Researcher: The target is a KTSC domain-containing protein from Lentilactobacillus senioris: MKLGGTQMKLIAINALNKHLKSFWKRPNDQRITLLTFKKDRSLTVVGIENTITIIETGYRHQTYSELTIAEAKHQFKHSFATEFPRSHNVYFEQYKKN

The starting binder is a nanobody, numbered sequentially along its chain: QVQLVESGGGSVQAGGSLRLSCAASGYTSSNFTMAWFRQAPGKGDERVAVIDTDTGVTNYADSVKGRFTISQDNAKNTVYLQMNSLKPEDTALYYCASGLFFSRREDADNWGQGTQVTVSS

The two are predicted to dock like this:
Amino acid sequence: MKLGGTQMKLIAINALNKHLKSFWKRPNDQRITLLTFKKDRSLTVVGIENTITIIETGYRHQTYSELTIAEAKHQFKHSFATEFPRSHNVYFEQYKKN
Amino acid sequence: QVQLVESGGGSVQAGGSLRLSCAASGYTSSNFTMAWFRQAPGKGDERVAVIDTDTGVTNYADSVKGRFTISQDNAKNTVYLQMNSLKPEDTALYYCASGLFFSRREDADNWGQGTQVTVSS
């Protein structure tokens, strides 16, 4: 995790769902990073050219590459349940092209 | 500011290989995207490969997929473009660029001067 994480905001799961809905609609050239409150586990979602990569860092250390949007939605749900099982809030960071 | 220096260009026969390097220097702690672009005679810029240097995630233009590989050595602040099975159509001036996220030249923060690749039949 880079020092740019000082711009991360603690948000509730409902706010996260809104950002994810927007991400799934247009994933190109965007990155979302989530951290647990303790910042010991993370989930990163990277969109490039309508393919999506999901990176788990915590209980699992798995990378799921070249996902379609449908595949990424399914994988994200599983990955989030695994890495953030008790989270009511997450640290959130998003980079995107304007 | 960031300076990007490309190297490794040259002339090669069709079917051959080259490896380009892009060394970054200066302060770049917030930039995490490096990309290779090329400009062929009479054409606009094409982004051929991109890497998120924090995560290692890559993507390629359809025209080079399977033949070109972008990689990185973060200890040296350097990205590479391995170009295999080169074709005359790959002849271009190759530039590296850096920034946060960008698809086009004008959205990048920094550019190198470029290195010429010439592929003869």

How does it sit?

Modeller: It has no reliably placed binding mode. Every structure and outcome here is computed, and none is measured. Each mutation is made in the template, the best binder so far.

Researcher: Threonine 55 in CDR2 has no contacts we can trust yet. Give me a call on threonine 55 to serine: keep, cut, or indifferent?

Modeller: Cut; predicted binding worsens. The pose stays uncertain. Serine lacks threonine's methyl group, so nonpolar surface may matter here.

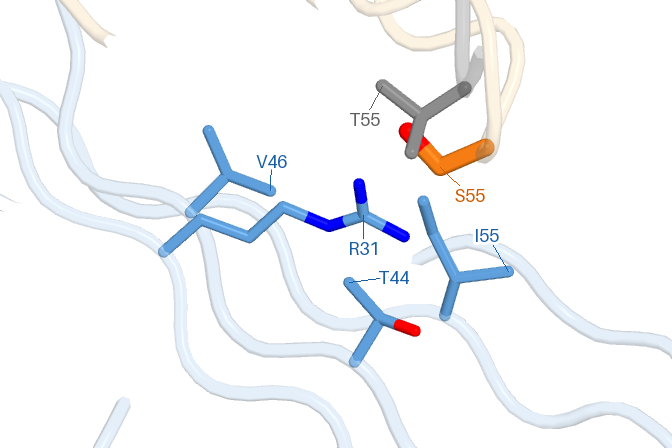
Threonine 55 to serine near target Val46 and Ile55, with the old side chain gray, the new one orange and target residues blue. The close-ups each come from a single predicted structure, whose polar contacts are dashed; some don't hold up in repeat predictions, and the text doesn't count them.

Researcher: At the same position, I claim that threonine 55 to valine binds about as well as the template. True or false?

Modeller: False; it is predicted to bind better. A pose emerges, with binder Val55 against the target's Ile55. Replacing the hydroxyl with a methyl probably suits that hydrophobic neighbour. This becomes the template.

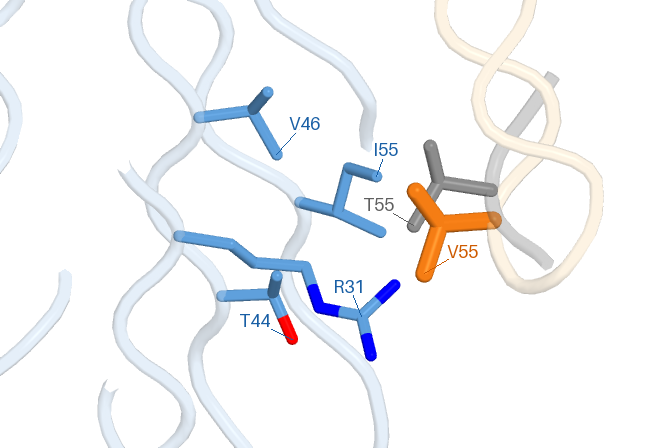
Threonine 55 to valine, with target Arg31, Thr44, Val46 and Ile55.

Researcher: Phe32 in CDR1 rests against target Arg31 and Tyr95. Evaluate phenylalanine 32 to proline.

Modeller: It probably matches the template, which stays. Proline only grazes those residues, and binder Asp52 stops leaning on Arg31. Binder Leu100 now meets Tyr95, which may compensate.

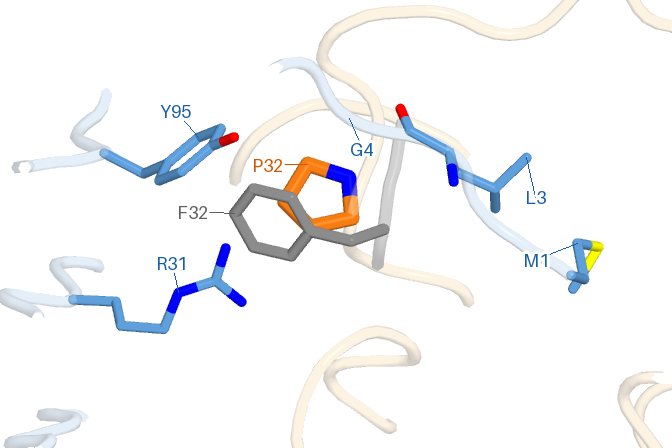
Phenylalanine 32 to proline, with target Arg31 and Tyr95.

Researcher: Ser103 in CDR3 has no consistent partner. Does serine 103 to lysine bind more tightly?

Modeller: No; predicted binding is much weaker, and the pose becomes unreliable. A long, charged side chain may disturb the loop, but the contacts don't establish that.

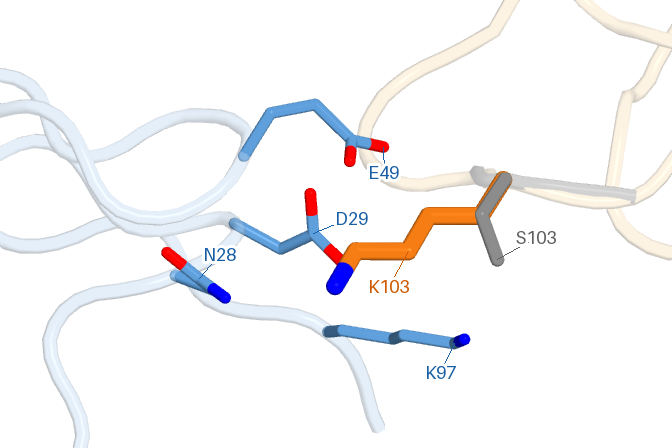
Serine 103 to lysine, laid onto the earlier pose, with target Asn28, Asp29, Glu49 and Lys97.

Researcher: Ser30 in CDR1 also lacks a lasting contact. Does serine 30 to aspartate leave binding intact?

Modeller: No, it impairs modelled binding and leaves the placement uncertain. The negative charge may be unwelcome, though no lost contact explains it.

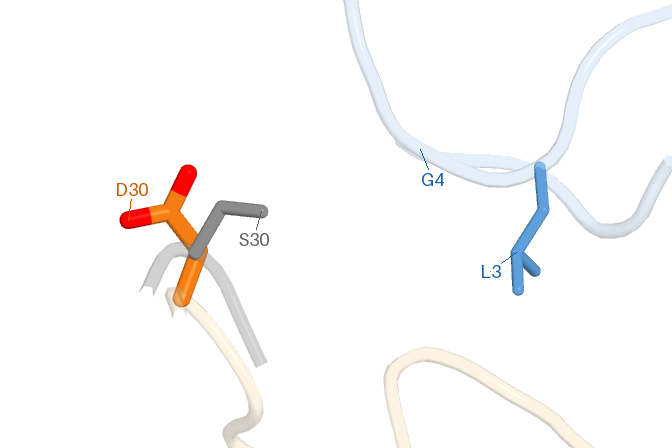
Serine 30 to aspartate, with target Leu3 and Gly4.

Researcher: Nearby Thr28 doesn't hold on to the target either. How would threonine 28 to leucine fare?

Modeller: Likely on par with the template, so it isn't adopted. Leucine finds no partner, and its extra hydrophobic surface apparently goes unused.

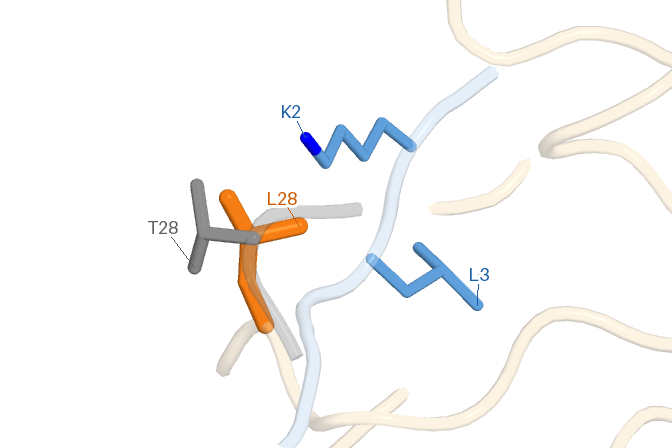
Threonine 28 to leucine, with target Lys2 and Leu3.

Researcher: Asn31 in CDR1 makes no persistent contact. Asparagine 31 to isoleucine: keep, cut, or indifferent?

Modeller: Cut; predicted binding falls sharply, with no dependable pose. Asparagine may support a loop shape that a branched, nonpolar residue cannot.

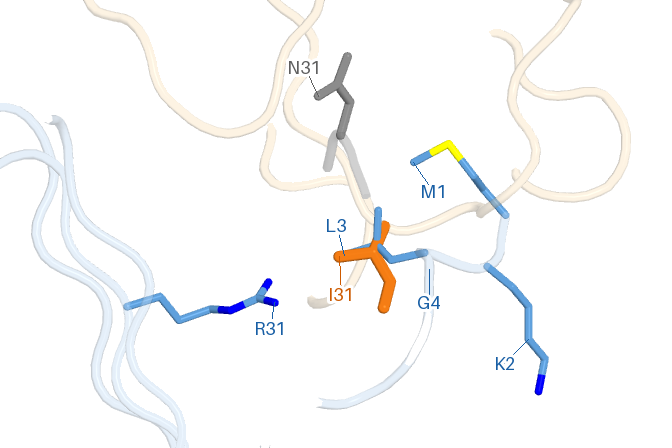
Asparagine 31 to isoleucine, laid onto the earlier pose, with target Lys2, Leu3 and Arg31.

Researcher: Tyr27 in CDR1 has no regular target partner. Tyrosine 27 to aspartate binds about as well as the template: true or false?

Modeller: False; it is predicted to bind far worse, and its position is unresolved. An aromatic ring here often braces CDR1 against the nanobody's body, a job aspartate would probably do poorly.

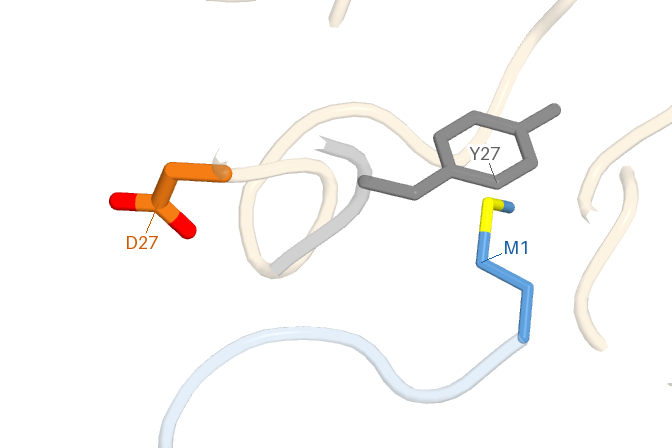
Tyrosine 27 to aspartate, laid onto the earlier pose, with target Met1.

Researcher: Phe101 in CDR3 lies against target Asp29, Gln30, Arg31 and Tyr95. How do you rate phenylalanine 101 to glutamate?

Modeller: It probably underperforms the template by a wide margin. No clear pose survives. Glutamate removes a broad packing surface and brings negative charge near Asp29, and either could hurt.

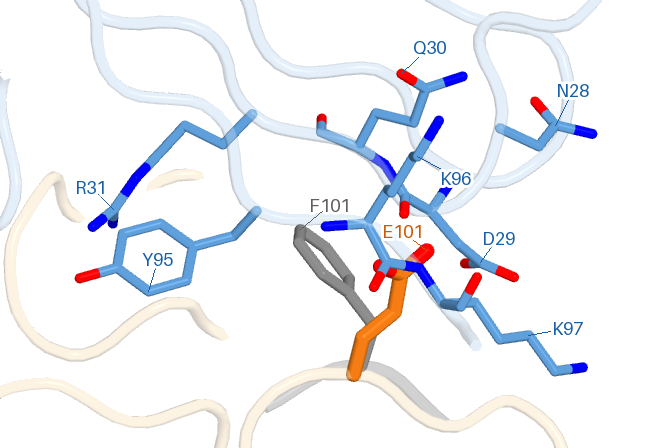
Phenylalanine 101 to glutamate, laid onto the earlier pose, with target Asp29, Gln30, Arg31 and Tyr95.

Researcher: Ser29 in CDR1 just brushes target Lys2. Does serine 29 to glycine tighten binding?

Modeller: No, predicted binding is essentially unchanged, so serine stays. That light contact goes, while binder Asp107 gains a salt bridge to target Lys97. The serine side chain seems to contribute little.

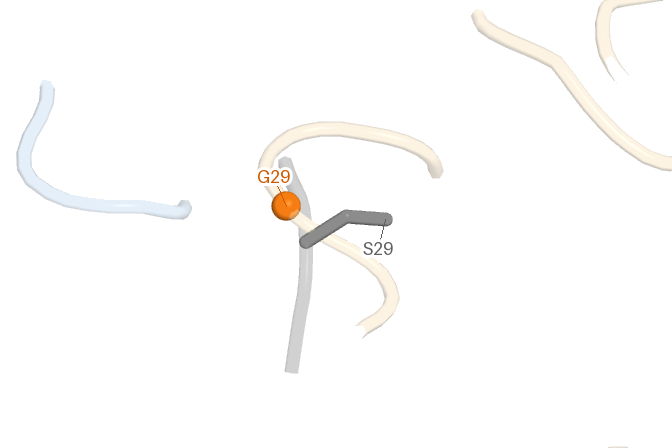
Serine 29 to glycine, with no target residue close enough to draw.

Researcher: Val57 in CDR2 nestles against target Val46 and Thr53. Does binding survive valine 57 to isoleucine?

Modeller: No, the prediction is severely impaired and the pose becomes doubtful. Isoleucine is only one carbon larger, which suggests a snug fit against these target strands.

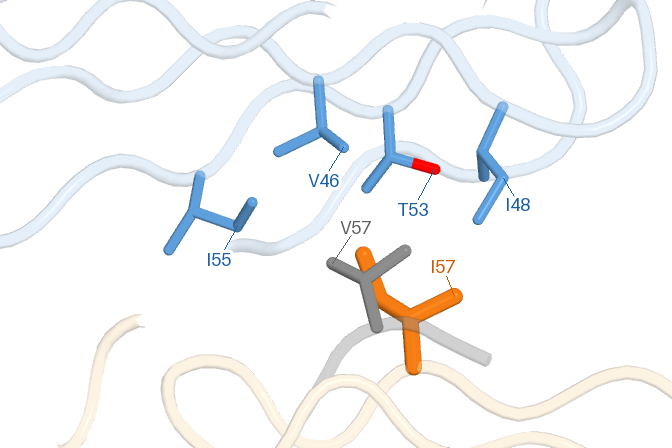
Valine 57 to isoleucine, with target Val46, Ile48, Thr53 and Ile55.

Researcher: Back to Phe32, against target Arg31 and Tyr95. Were the binder to carry phenylalanine 32 to tyrosine, how would it fare?

Modeller: Likely far worse, with no settled placement. Since proline is tolerated, the ring itself seems dispensable. The added hydroxyl may lack room or a hydrogen-bond partner.

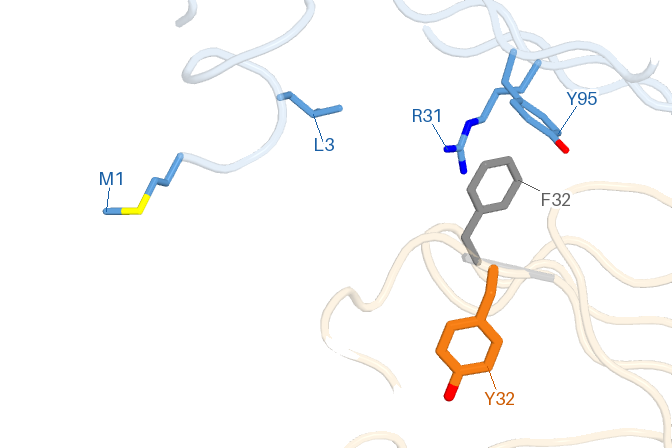
Phenylalanine 32 to tyrosine, with target Leu3, Arg31 and Tyr95.

Researcher: Binder Asn31 again, still without a firm contact. What is your call on asparagine 31 to valine?

Modeller: Cut; modelled binding worsens greatly and the pose is lost. Valine and isoleucine are both nonpolar and branch next to the backbone, so either property might upset the loop.

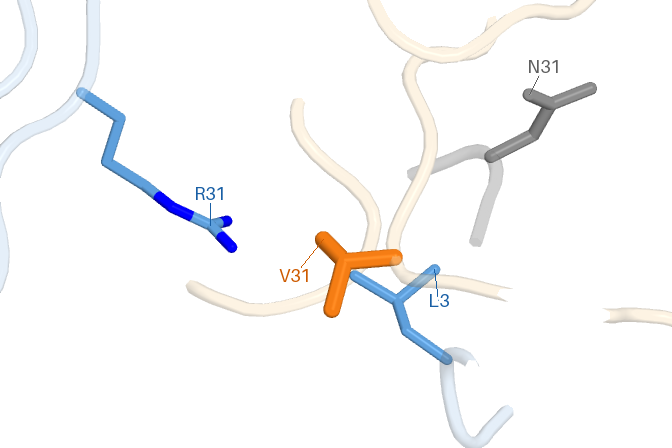
Asparagine 31 to valine, laid onto the earlier pose, with target Leu3 and Arg31.

Researcher: Asn59 in CDR2 touches target Ile48 and Glu49 and hydrogen-bonds to Thr51. Asparagine 59 to tyrosine makes little difference: true or false?

Modeller: False; it is predicted to bind better. Tyrosine gives up the hydrogen bond but stays against Ile48 and Glu49. Binder Val50 now reaches Ile48, and binder Arg47 forms a salt bridge with target Asp29. The ring probably covers this patch better and helps seat its neighbours. This is the new template.

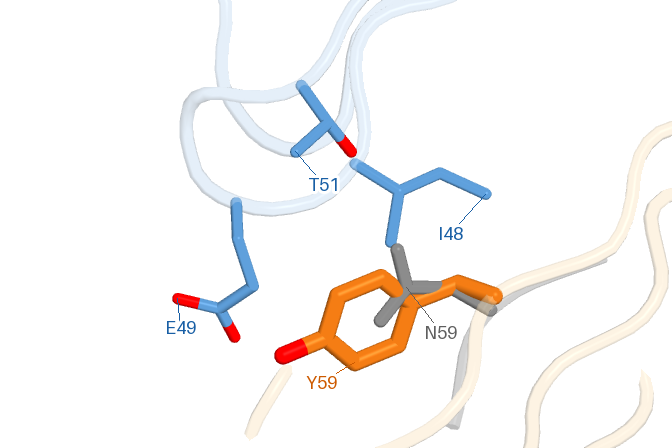
Asparagine 59 to tyrosine, with target Ile48, Glu49 and Thr51.

Researcher: Phe101 still meets target Asp29, Gln30, Arg31 and Tyr95. Evaluate phenylalanine 101 to tyrosine.

Modeller: It probably outperforms the template by a large margin. Tyrosine keeps those partners and adds target Val46 and Lys96. Binder Val55 also reaches target Arg31, and binder Leu100 meets Tyr95. Retaining the ring while adding a polar tip plausibly suits this partly polar site. It becomes the template.

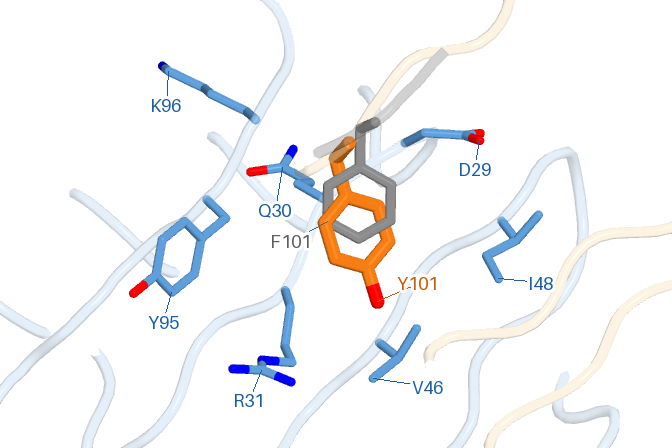
Phenylalanine 101 to tyrosine, with target Asp29, Gln30, Arg31, Val46, Tyr95 and Lys96.

Researcher: With Tyr101 spanning that whole patch, does tyrosine 101 to glutamate bind more tightly?

Modeller: No; predicted binding is far weaker, without a trustworthy pose. Glutamate fares badly in both templates, so polarity apparently cannot substitute for the ring.

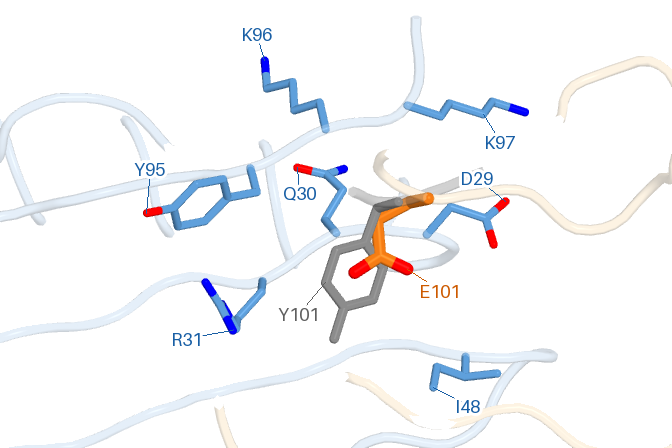
Tyrosine 101 to glutamate, with target Asp29, Gln30, Arg31, Tyr95 and Lys96.

Researcher: Ser103 now lightly touches target Asp29 and Lys97. In this template, does serine 103 to lysine leave binding intact?

Modeller: Yes, essentially untouched in the prediction, so serine stays. Lysine lies along target Asn28 and Asp29 and hydrogen-bonds to Asn28's backbone, while binder Tyr101 loses contact with target Lys96. The same mutation is very costly in the earlier template; perhaps the interface with Tyr59 and Tyr101 is secure enough to absorb it.

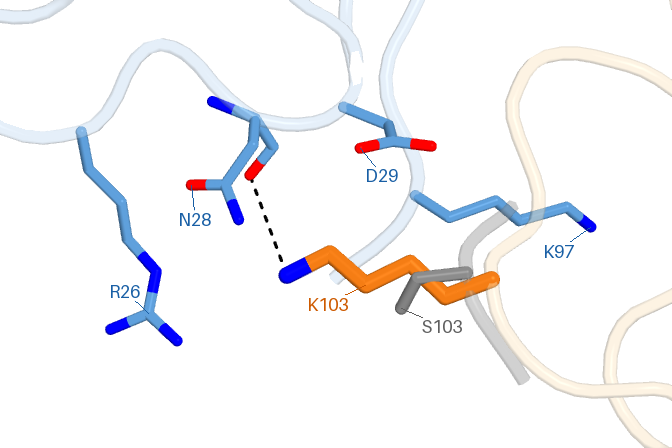
Serine 103 to lysine, with target Arg26, Asn28, Asp29 and Lys97.

Researcher: Which design comes out best overall?

Modeller: The one combining threonine 55 to valine, asparagine 59 to tyrosine and phenylalanine 101 to tyrosine. It is predicted to bind far better than the start, with a confidently modelled interface: QVQLVESGGGSVQAGGSLRLSCAASGYTSSNFTMAWFRQAPGKGDERVAVIDTDVGVTYYADSVKGRFTISQDNAKNTVYLQMNSLKPEDTALYYCASGLYFSRREDADNWGQGTQVTVSS

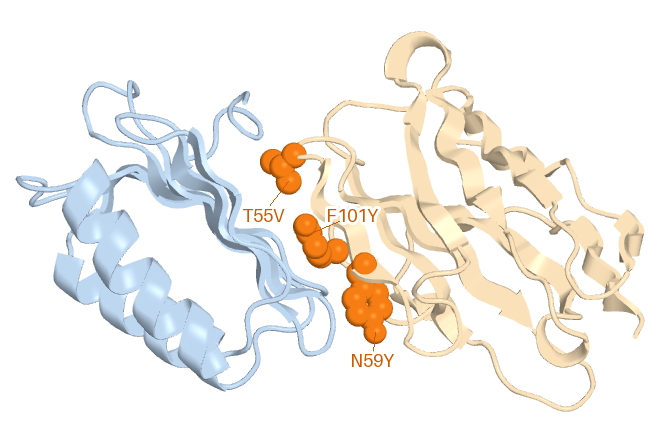
The final complex, with the target pale blue, the binder pale orange and side chains that differ from the start as orange spheres.

Researcher: What does this target want from a binder?

Modeller: The predictions favor close packing on its strands. Binder Val55 and Val57 supply compact hydrophobic side chains against target Ile55, Val46 and Thr53, while Tyr59 and Val50 cover target Ile48. Position 101 favors tyrosine, and binder Phe32 and Leu100 join it around target Tyr95.

Complementary charges surround that packing. Binder Asp52 and Asp54 pair with target Arg31, binder Arg47 with target Asp29 and Glu49, and binder Lys65 with target Glu66, though no mutation tests these directly.

In the binder, the predictions argue against serine at 55, extra bulk at 57, tyrosine at 32 and glutamate at 101. Lysine at 103 is at best neutral. They also favor keeping Tyr27, Ser30 and Asn31, since even residues without a steady target contact can be costly to replace.